Researcher: An antibody at this site faces a largely helical surface where greasy side chains lie among charged and polar ones, so it must cover the former without stranding the latter away from water. The target is a DUF4406 domain-containing protein, possibly a single domain of it.

Target sequence: MRIYISGKMTGLDKKEYVGKFNAAEKRLRGEGYEVINPVTVDAYGLDYEKSMAIDLILLESCDGIYMLDNWKESKGARIERNHAMSMGIIILYENQPVFQKFTDSIRSVTEKITEVAGI

Starting antibody Fv, numbered sequentially along each chain: VH: EVQLVESGGGLVQPGGSLRLSCAASGFTSNNFIMHWVRQAPGKGLEWVASIETNVDDISYADSVKGRFTISADTSKNTAYLQMNSLRAEDTAVYYCARGDNYGWSYLYGDNAVNLAYWGQGTLVTVSS VL: DIQMTQSPSSLSASVGDRVTITCRASQSIFKYLAWYQQKPGKAPKLLIYSAGTLLSGVPSRFSGSRSGTDFTLTISSLQPEDFATYYCQQSFDIPWTFGQGTKVEIK

This is the structural model for those sequences.
């Protein structure tokens, strides 16, 4: 399973947001997930519109999006979260159990299929 | 069997208050994203406010900020719009609306603002 | 705020006509554009999201396209039930803004 990390960059010191994104990456990889960390894309110095387009494409290749606690303060993170909803990508939050969220989502799909099938 | 039902509209004087309710049924999750959208007589659609209950995220249009308060009771699958300091320009049909299946986002791919479900609206008239 | 400029404001057409409605965003909104249909006295009905994706159950005579910040709703062969007002809405950024509407009337 591949997870995209989303959170605030604009308005934070670079050391701060790189630290937050990299810490989240380390945690998720330690739990056995593949990770897309947009900090590496940020290093190319592209303008906002081009960076957002690339980030949305990368997000489309993921099974989940991992929202850092500061996501509400970030226009970019809010846009990415909305995109994840529209693409059926699972939304995870910092300090929530990632495995439990995927398990709960699988159970919800099974219950929906059973309901539609009339069993 | 999905249904949204607005209530609480009516006639009120300028400066008055009303509380709108939006009761949802047929959805499978206790958490939801609900939007209020209004339409003045003979005019277009205007987004008013949104609430996402799972993450306690609320937003308002500038035209109502400070006067309207959106809230929710997830145990009742109901959202509310408290409207204070009402003005003549707040006269409109108020709709509640939501996207499909908030708790199922990875299955359906809808986002919060693709409004697949609407109530029939409730009229608010602000007039002397 | 992202402004959505919709044109024309109204048009008259006959059953069977090809109808085109345009919507222009004041900035890039990528593909995050929805189209709604509204009949008098009724709530809006979602037709198309993500610029060109038809909602399940919407007739195939409806289509959406994008060219930069210009978006188009097309009805390939107008039917009697298609006489309504159509709205675009951007779903890219708050505040969620609508176009002013296009009324499609019977000639």
């Amino acid at each position: 399973m591949r997870i995209y990390i989303s959170g605030k960059m604009t308005g934070l010191d670079k050391k701060e947001y790189v630290g937050k994104f990299n810490a989240a990456e380390k945690r998720l990889r330690g739990e056995g997930y593949e990770v897309i960390n947009p900090v590496t894309v940020d290093a190319y110095g592209l303008d906002y519109e081009k960076s957002m387009a690339i980030d949305l494409i990368l997000l489309e290749s993921c099974d989940g999006i991992y929202m850092l606690d500061n996501w509400k303060e970030s226009k970019g993170a809010r846009i990415e979260r909305n995109h994840a909803m529209s693409m059926g990508i699972i939304i995870l939050y910092e300090n929530q159990p990632v495995f439990q969220k995927f398990t709960d989502s699988i159970r919800s799909v099974t219950e929906k299929i059973t309901e539609v099938a009339g069993i | 069997e999905v249904q949204l039902v607005e209530s609480g509209g009516g006639l009120v004087q300028p400066g008055g208050s009303l509380r709108l309710s939006c009761a949802a049924s047929g959805f499978t999750s206790n958490n939801f994203i609900m939007h209020w959208v209004r339409q003045a007589p003979g005019k277009g659609l205007e987004w008013v406010a949104s609430i996402e209950t799972n993450v306690d995220d609320i937003s308002y249009a500038d035209s109502v900020k400070g006067r309207f308060t959106i809230s929710a009771d997830t145990s009742k699958n109901t959202a509310y719009l408290q409207m204070n300091s009402l003005r003549a320009e707040d006269t409109a049909v108020y709709y509640c609306a939501r996207g499909d299946n908030y708790g199922w986002s990875y299955l359906y791919g809808d986002n919060a603002v693709n409004l697949a479900y609407w109530g029939q609206g409730t009229l608010v008239t602000v007039s002397s | 705020d992202i402004q959505m400029t919709q044109s024309p404001s109204s048009l008259s057409a006959s059953v069977g006509d090809r109808v085109t409605i345009t919507c222009r965003a004041s900035q890039s909104i990528f593909k995050y554009l929805a189209w709604y249909q509204q009949k008098p006295g009724k709530a809006p009905k979602l037709l198309i999201y993500s610029a060109g994706t038809l909602l399940s159950g919407v007739p195939s005579r409806f289509s959406g396209s994008r060219s930069g910040t210009d978006f188009t709703l097309t009805i390939s062969s107008l039917q009697p039930e298609d006489f309504a007002t159509y709205y675009c809405q951007q779903s890219f950024d708050i505040p969620w803004t609508f176009g002013q509407g296009t009324k499609v009337e019977i000639k």

Modeller: The structures and binding changes we discuss are all computed rather than measured. Each trial is compared with the incumbent, the best design so far.

Researcher: Heavy-chain W104, in CDR-H3, lies against target V109 and K112. Verdict on W104G?

Modeller: Neutral, as predicted, so the starting design stays. Glycine makes no lasting contact, the pose shifts, and heavy-chain L107 reaches target V109 instead. That may compensate for the missing ring.

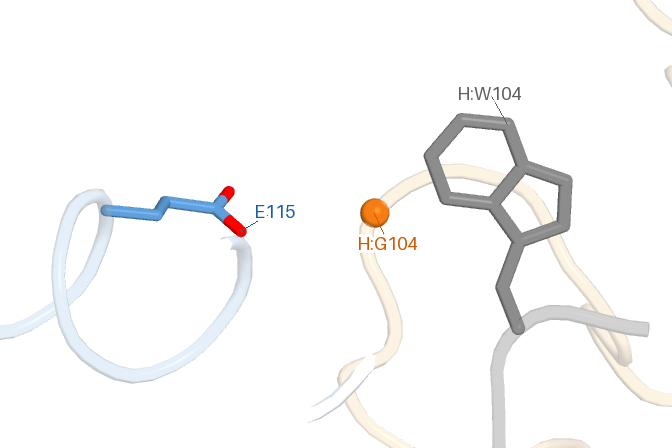
Heavy-chain W104G near target E115, with the old side chain gray, the new one orange and target residues blue. The close-ups each come from a single predicted structure, whose polar contacts are dashed; the text follows the consensus of the predictions, so the two can differ.

Researcher: Take heavy-chain I33K/D57H/L107I/N111R. I33 touches target M85, D57 pairs with target R78, N111 meets target N82, M85 and S86, and L107 has no stable partner. Is the variant expected to keep, gain or lose binding?

Modeller: Likely to lose a great deal. No reliable binding arrangement emerges. Adding positive charges and removing an acid near the target's arginines could be responsible, but no substitution is isolated.

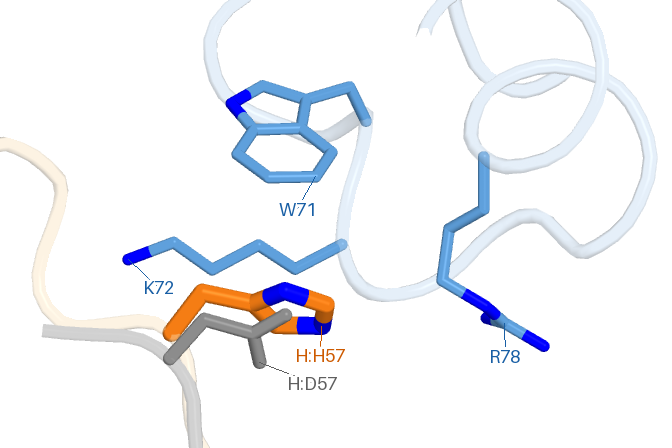
Heavy-chain D57H with target W71, K72 and R78.

Researcher: Consider heavy-chain D56Y/Y102W/D110W with light-chain F30L. D56 and D110 make backbone hydrogen bonds with target K72 and S86 respectively, Y102 grazes target R81, M85 and Y93, and F30 covers target M52 and A53. Which way does affinity shift?

Modeller: Downward; predicted affinity drops sharply. The antibody cannot be placed with confidence. The larger rings may crowd the interface, though there are no trustworthy contacts to confirm it.

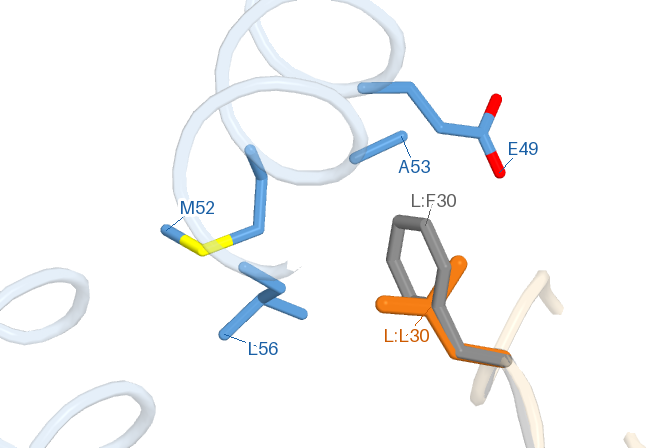
Light-chain F30L, overlaid on the earlier pose, with target E49, M52, A53 and L56.

Researcher: Heavy-chain D57 forms a salt bridge with target R78, while light-chain Y32 touches and hydrogen-bonds to target H83. How does heavy-chain D57F with light-chain Y32Q look for binding?

Modeller: Promising: modelled binding improves, and this becomes the incumbent. In a shifted pose, F57 rests against target W71, K72 and R78. Q32 retains H83 and adds hydrogen bonds to target S86 and the N82 backbone, while light-chain F92 and W96 also engage N82. A ring plausibly suits tryptophan and the long stems of lysine and arginine, but either substitution could contribute.

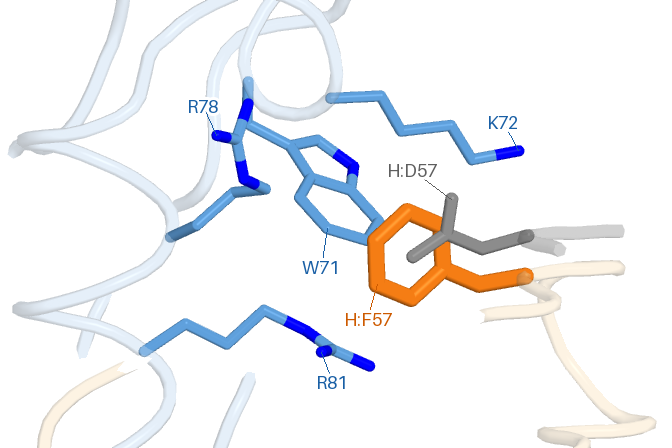
Heavy-chain D57F with target W71, K72, R78 and R81.

Researcher: Heavy-chain Y108 skims target M85 and I91. Light-chain D93 pairs with target K75 and touches I79. Verdict on heavy-chain Y108D with light-chain D93V?

Modeller: Predicted to be neutral, so neither is kept. D108 finds no steady partner, and V93 leans on target K75 and I79. Nonpolar contact may offset the lost salt bridge, and Y108 has little to lose in this pose.

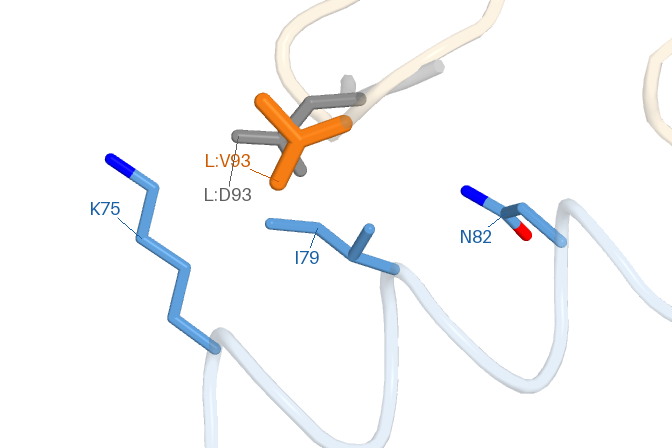
Light-chain D93V with target K75, I79 and N82.

Researcher: Now heavy-chain N54H/V55M/G109W with light-chain F30Y. N54 is loosely near target Y93, Q96 and K101, and G109 near target A84 to I89. V55 touches target W71 and Y93, with a backbone hydrogen bond to K72. F30 meets target A53 and L56. Is binding kept, gained or lost?

Modeller: Likely kept, and the incumbent stands. M55 reproduces valine's contacts, while H54 and W109 hold nothing consistently. Y30 touches target L56, I57, E60 and H83 and hydrogen-bonds to E60. Lost contacts at heavy-chain W104 and light-chain K31 may cancel those gains.

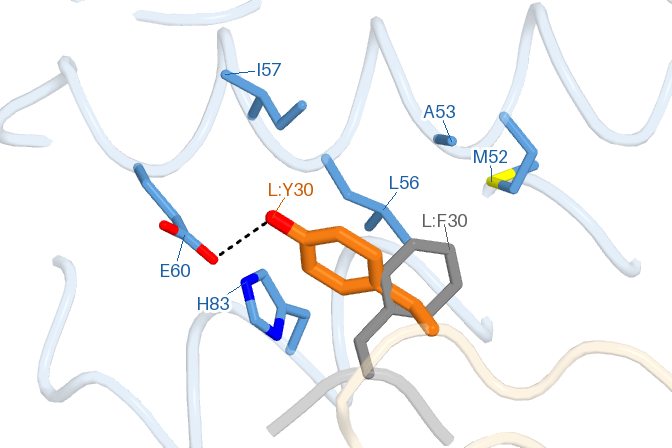
Light-chain F30Y with target M52, A53, L56, I57, E60 and H83.

Researcher: Next is heavy-chain D56E/V113H/N114Q with light-chain W96H. D56 brushes target K72, V113 sits against target M85 and S86, N114 just reaches S86, and W96 contacts target N82. Predict the direction of affinity.

Modeller: Neither direction; affinity is likely unchanged, and the set is dropped. E56 makes a backbone hydrogen bond with target K72, and H113 hydrogen-bonds to target N82. However, H96 scarcely reaches N82, Q114 has no firm contact, and light-chain Q32 loses its bond to target H83. It looks like an even exchange.

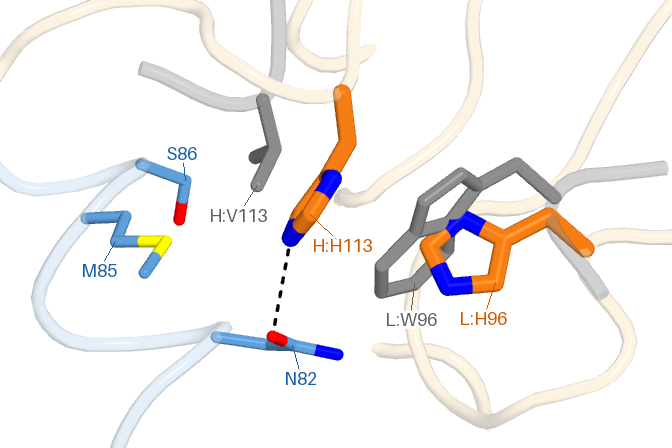
Heavy-chain V113H and light-chain W96H with target N82, M85 and S86.

Researcher: Heavy-chain N111 now only grazes target M85. How does N111T look?

Modeller: Unremarkable, with predicted binding unchanged, so N111 stays. Threonine settles against target M85, as does heavy-chain I33. Its methyl group suits methionine, but apparently adds too little to matter.

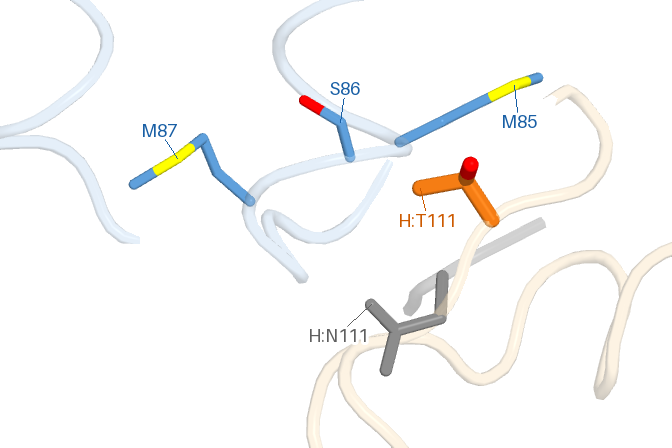
Heavy-chain N111T with target M85, S86 and M87.

Researcher: Heavy-chain G103 has no persistent target contact. Verdict on G103A?

Modeller: Neutral in the predictions, and not adopted. Alanine only skims target V109, probably burying very little surface.

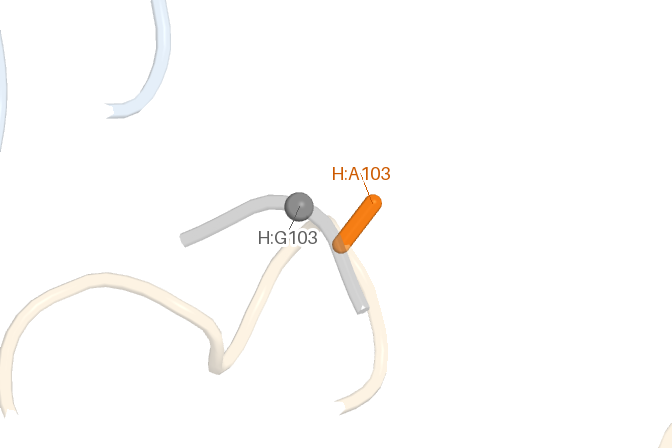
Heavy-chain G103A, with no target residue close enough to draw.

Researcher: Take heavy-chain G103A/W104S/G109V with light-chain F92L. G103 is unengaged, W104 lies on target I106 and V109, and G109 hovers near target A84 to I89. F92 touches target I79 and makes a backbone hydrogen bond with N82. Should binding hold, rise or fall?

Modeller: Likely to rise, making this the incumbent. A103 and S104 have no lasting contacts, heavy-chain V109 brushes target G88 and I89, and L92 preserves phenylalanine's interactions. Elsewhere, heavy-chain Y106 gains target F102, I33 gains M85 and V113 gains N82, although light-chain D93 loses its salt bridge. Replacing flexible glycines may help settle CDR-H3, but no single substitution can be credited.

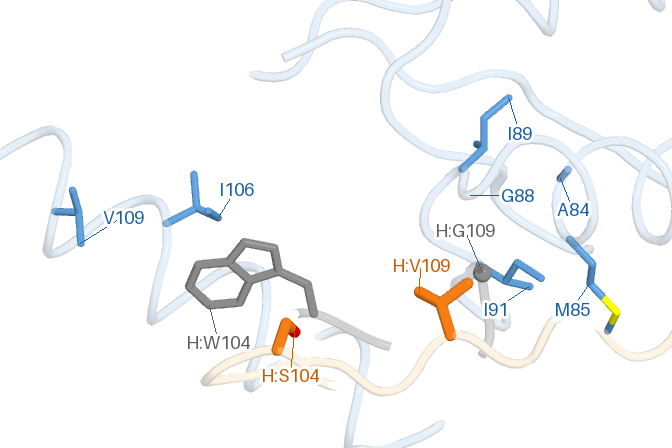
Heavy-chain G109V/W104S with target A84, M85, G88, I89, I91, I106 and V109.

Researcher: Light-chain Q32 touches and hydrogen-bonds to target H83. Which way does Q32Y, restoring the original residue, move affinity?

Modeller: Upward; predicted affinity rises, and this is the new incumbent. Tyrosine keeps the H83 interactions and also covers target S86. Heavy-chain Y106 gains a backbone-to-backbone hydrogen bond with target I91, L107 meets target G88, and Y108 hydrogen-bonds to target R81, though some other contacts lapse. The ring probably offers a broader surface while retaining a polar tip. This hints that heavy-chain D57F drove the earlier paired gain, but the background has since changed.

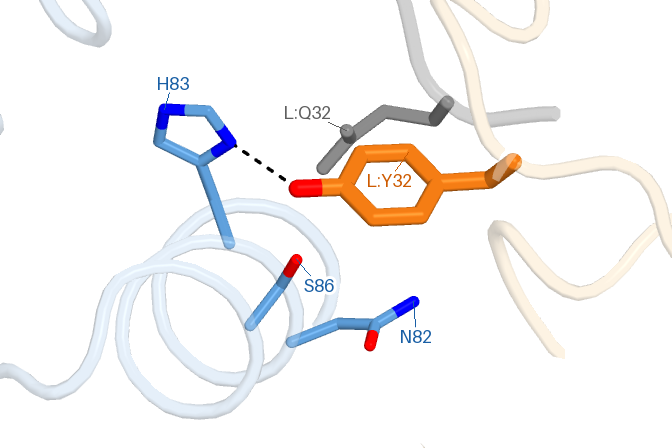
Light-chain Q32Y with target N82, H83 and S86.

Researcher: Heavy-chain Y108 now hydrogen-bonds to target R81 and Y93 and rests on M85 and I91. How does Y108P look?

Modeller: Poor; modelled binding deteriorates, so tyrosine stays. Proline keeps only target M85, the pose shifts, and heavy-chain Y106 loses target I91, V98 and F102. Proline lacks the hydroxyl and restricts the backbone. The earlier tolerance of Y108D probably reflects how little this position touched in that design.

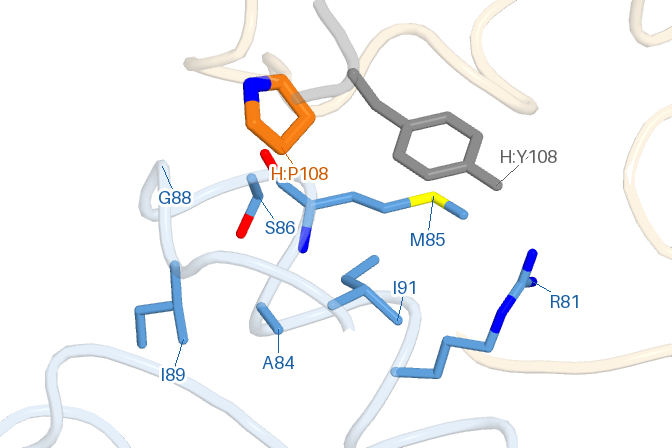
Heavy-chain Y108P with target R81, A84, M85, S86, G88, I89 and I91.

Researcher: Heavy-chain E52 forms a salt bridge with target R81. Verdict on E52R?

Modeller: Predicted to be severely detrimental, and it is discarded. No dependable complex emerges. The likely cause is that an attractive charge pair gives way to a bulky cation facing another arginine.

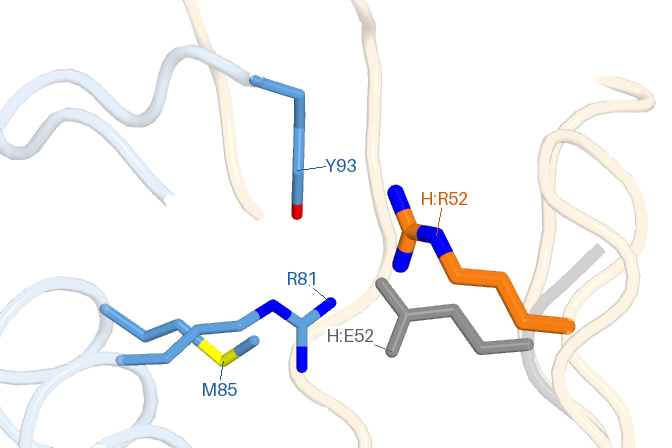
Heavy-chain E52R, overlaid on the earlier pose, with target R81, M85 and Y93.

Researcher: Consider heavy-chain Y106F/L107H/D110V with light-chain L92V. Y106 bonds to the target I91 backbone and touches V98 and F102. L107 meets target G88, D110 meets target S86, and L92 holds target I79 and N82. Is binding expected to be kept, gained or lost?

Modeller: Likely lost, by a wide margin, so the incumbent remains. F106 keeps only target F102, H107 disengages, and V110 just brushes target M85. V92 retains its contacts, but light-chain K31 and S91 and heavy-chain Y108 lose hydrogen bonds. Since phenylalanine has the same backbone groups as tyrosine, the missing I91 bond suggests a displaced loop, with the responsible substitution unknown.

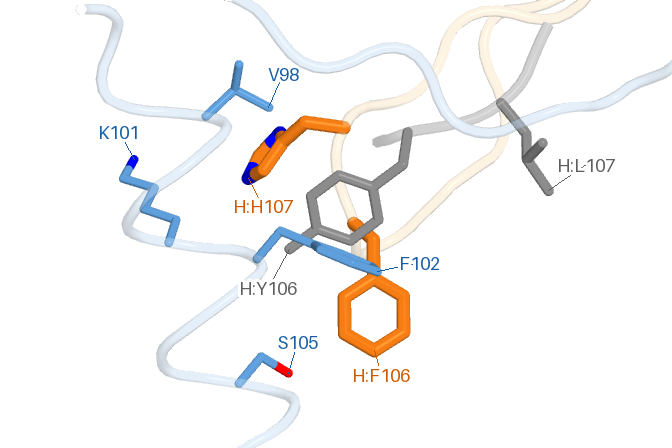
Heavy-chain Y106F/L107H with target V98, K101, F102 and S105.

Researcher: Now heavy-chain E52Y/V55S/D56Y/Y108I. E52 pairs with target R81, V55 covers target W71 and Y93, and both V55 and D56 make backbone hydrogen bonds with target K72. Y108 engages target R81, Y93, M85 and I91. Predict the shift in affinity.

Modeller: Steeply downward in the predictions, and the set is rejected. The model finds no convincing placement. Removing both the acid and the hydroxyl that hold target R81 is a plausible cause, though the other substitutions may contribute.

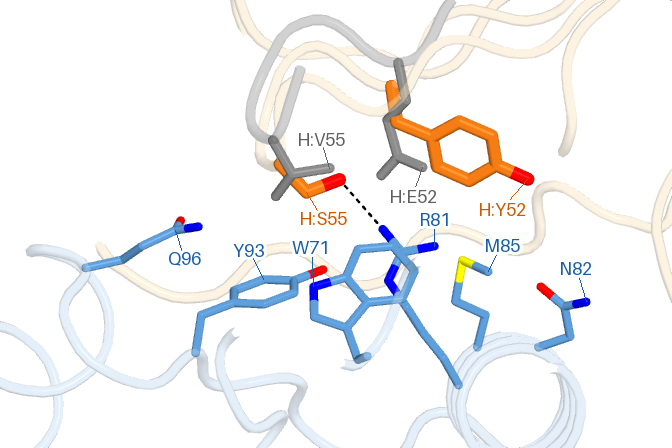
Heavy-chain V55S/E52Y with target W71, R81, N82, M85, Y93 and Q96.

Researcher: How does heavy-chain Y106W with light-chain L92Q/D93E/I94F look? Y106 engages target I91, V98 and F102, and L92 holds target I79 and N82. D93 touches target I79 and pairs with R78, which I94 also contacts.

Modeller: Very poor; computed binding falls far below the incumbent, which stays. W106 only skims target I90 and F102. Q92 keeps target I79 but loses the N82 bond, E93 switches to target K75, and F94 has no stable contact. The larger side chains may fit badly in both CDR3 loops, though their effects cannot be separated.

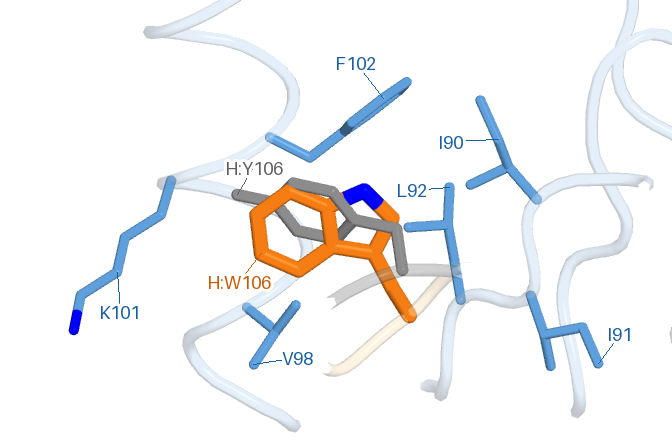
Heavy-chain Y106W with target I90, I91, L92, V98, K101 and F102.

Researcher: Light-chain L92 touches target I79 and has a backbone hydrogen bond with N82, while D93 touches I79 and pairs with target R78. Verdict on L92I/D93E?

Modeller: Strongly detrimental, by prediction, and not carried forward. I92 keeps leucine's contacts, but E93 again pairs with target K75. Light-chain I94 loses target R78, and light-chain K31 loses its bond to target S86. The longer acid may draw the loop away from R78, or isoleucine's branching may disturb it. The contacts do not fully explain so large a drop.

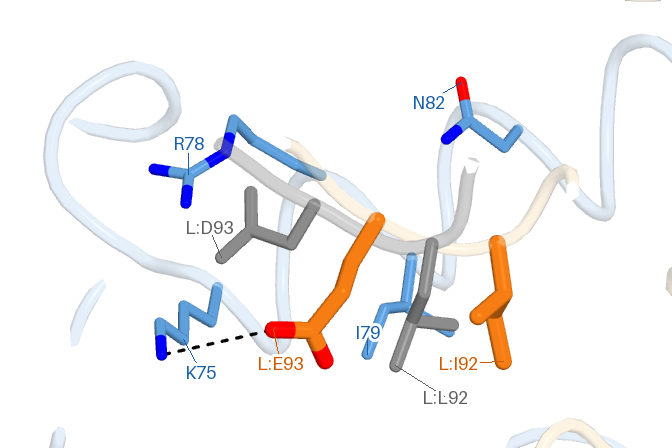
Light-chain D93E/L92I with target K75, R78, I79 and N82.

Researcher: Which design is best overall?

Modeller: The one carrying heavy-chain D57F/G103A/W104S/G109V and light-chain F92L, with light-chain Y32 restored. Its interface is modelled confidently, and it is predicted to bind far better than the start.

Final sequence: VH: EVQLVESGGGLVQPGGSLRLSCAASGFTSNNFIMHWVRQAPGKGLEWVASIETNVDFISYADSVKGRFTISADTSKNTAYLQMNSLRAEDTAVYYCARGDNYASSYLYVDNAVNLAYWGQGTLVTVSS VL: DIQMTQSPSSLSASVGDRVTITCRASQSIFKYLAWYQQKPGKAPKLLIYSAGTLLSGVPSRFSGSRSGTDFTLTISSLQPEDFATYYCQQSLDIPWTFGQGTKVEIK

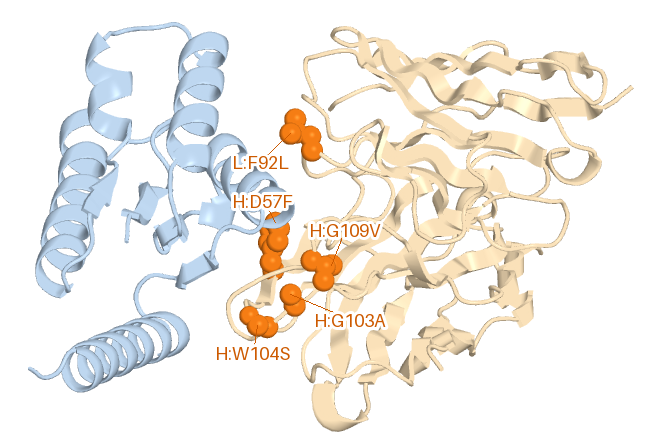
The final complex, with the target pale blue, the antibody pale orange and side chains differing from the start as orange spheres.

Researcher: What does this target want from a binder?

Modeller: On the heavy chain, the predictions favor an acid at 52 facing target R81, a nonpolar residue at 55 against target W71 and Y93, and an aromatic ring at 57 beside target W71, K72 and R78. They favor tyrosine at 108, combining hydrogen bonds with coverage of target M85 and I91, and a loop that lays Y106 along target I91, V98 and F102. A large ring at 104 appears dispensable.

On the light chain, they favor an aromatic at 30 near target L56, tyrosine at 32 against target H83 and S86, and L92, D93 and I94 around target R78, I79 and N82. Support is most direct for heavy-chain 52 and 108 and light-chain 32, where single substitutions change the outcome.

The predictions argue against a positive charge at heavy-chain 52, proline at heavy-chain 108, and changing light-chain 92 and 93 together, even conservatively. Extra contacts alone often leave predicted binding unchanged, so judge each substitution by what it preserves across the whole interface.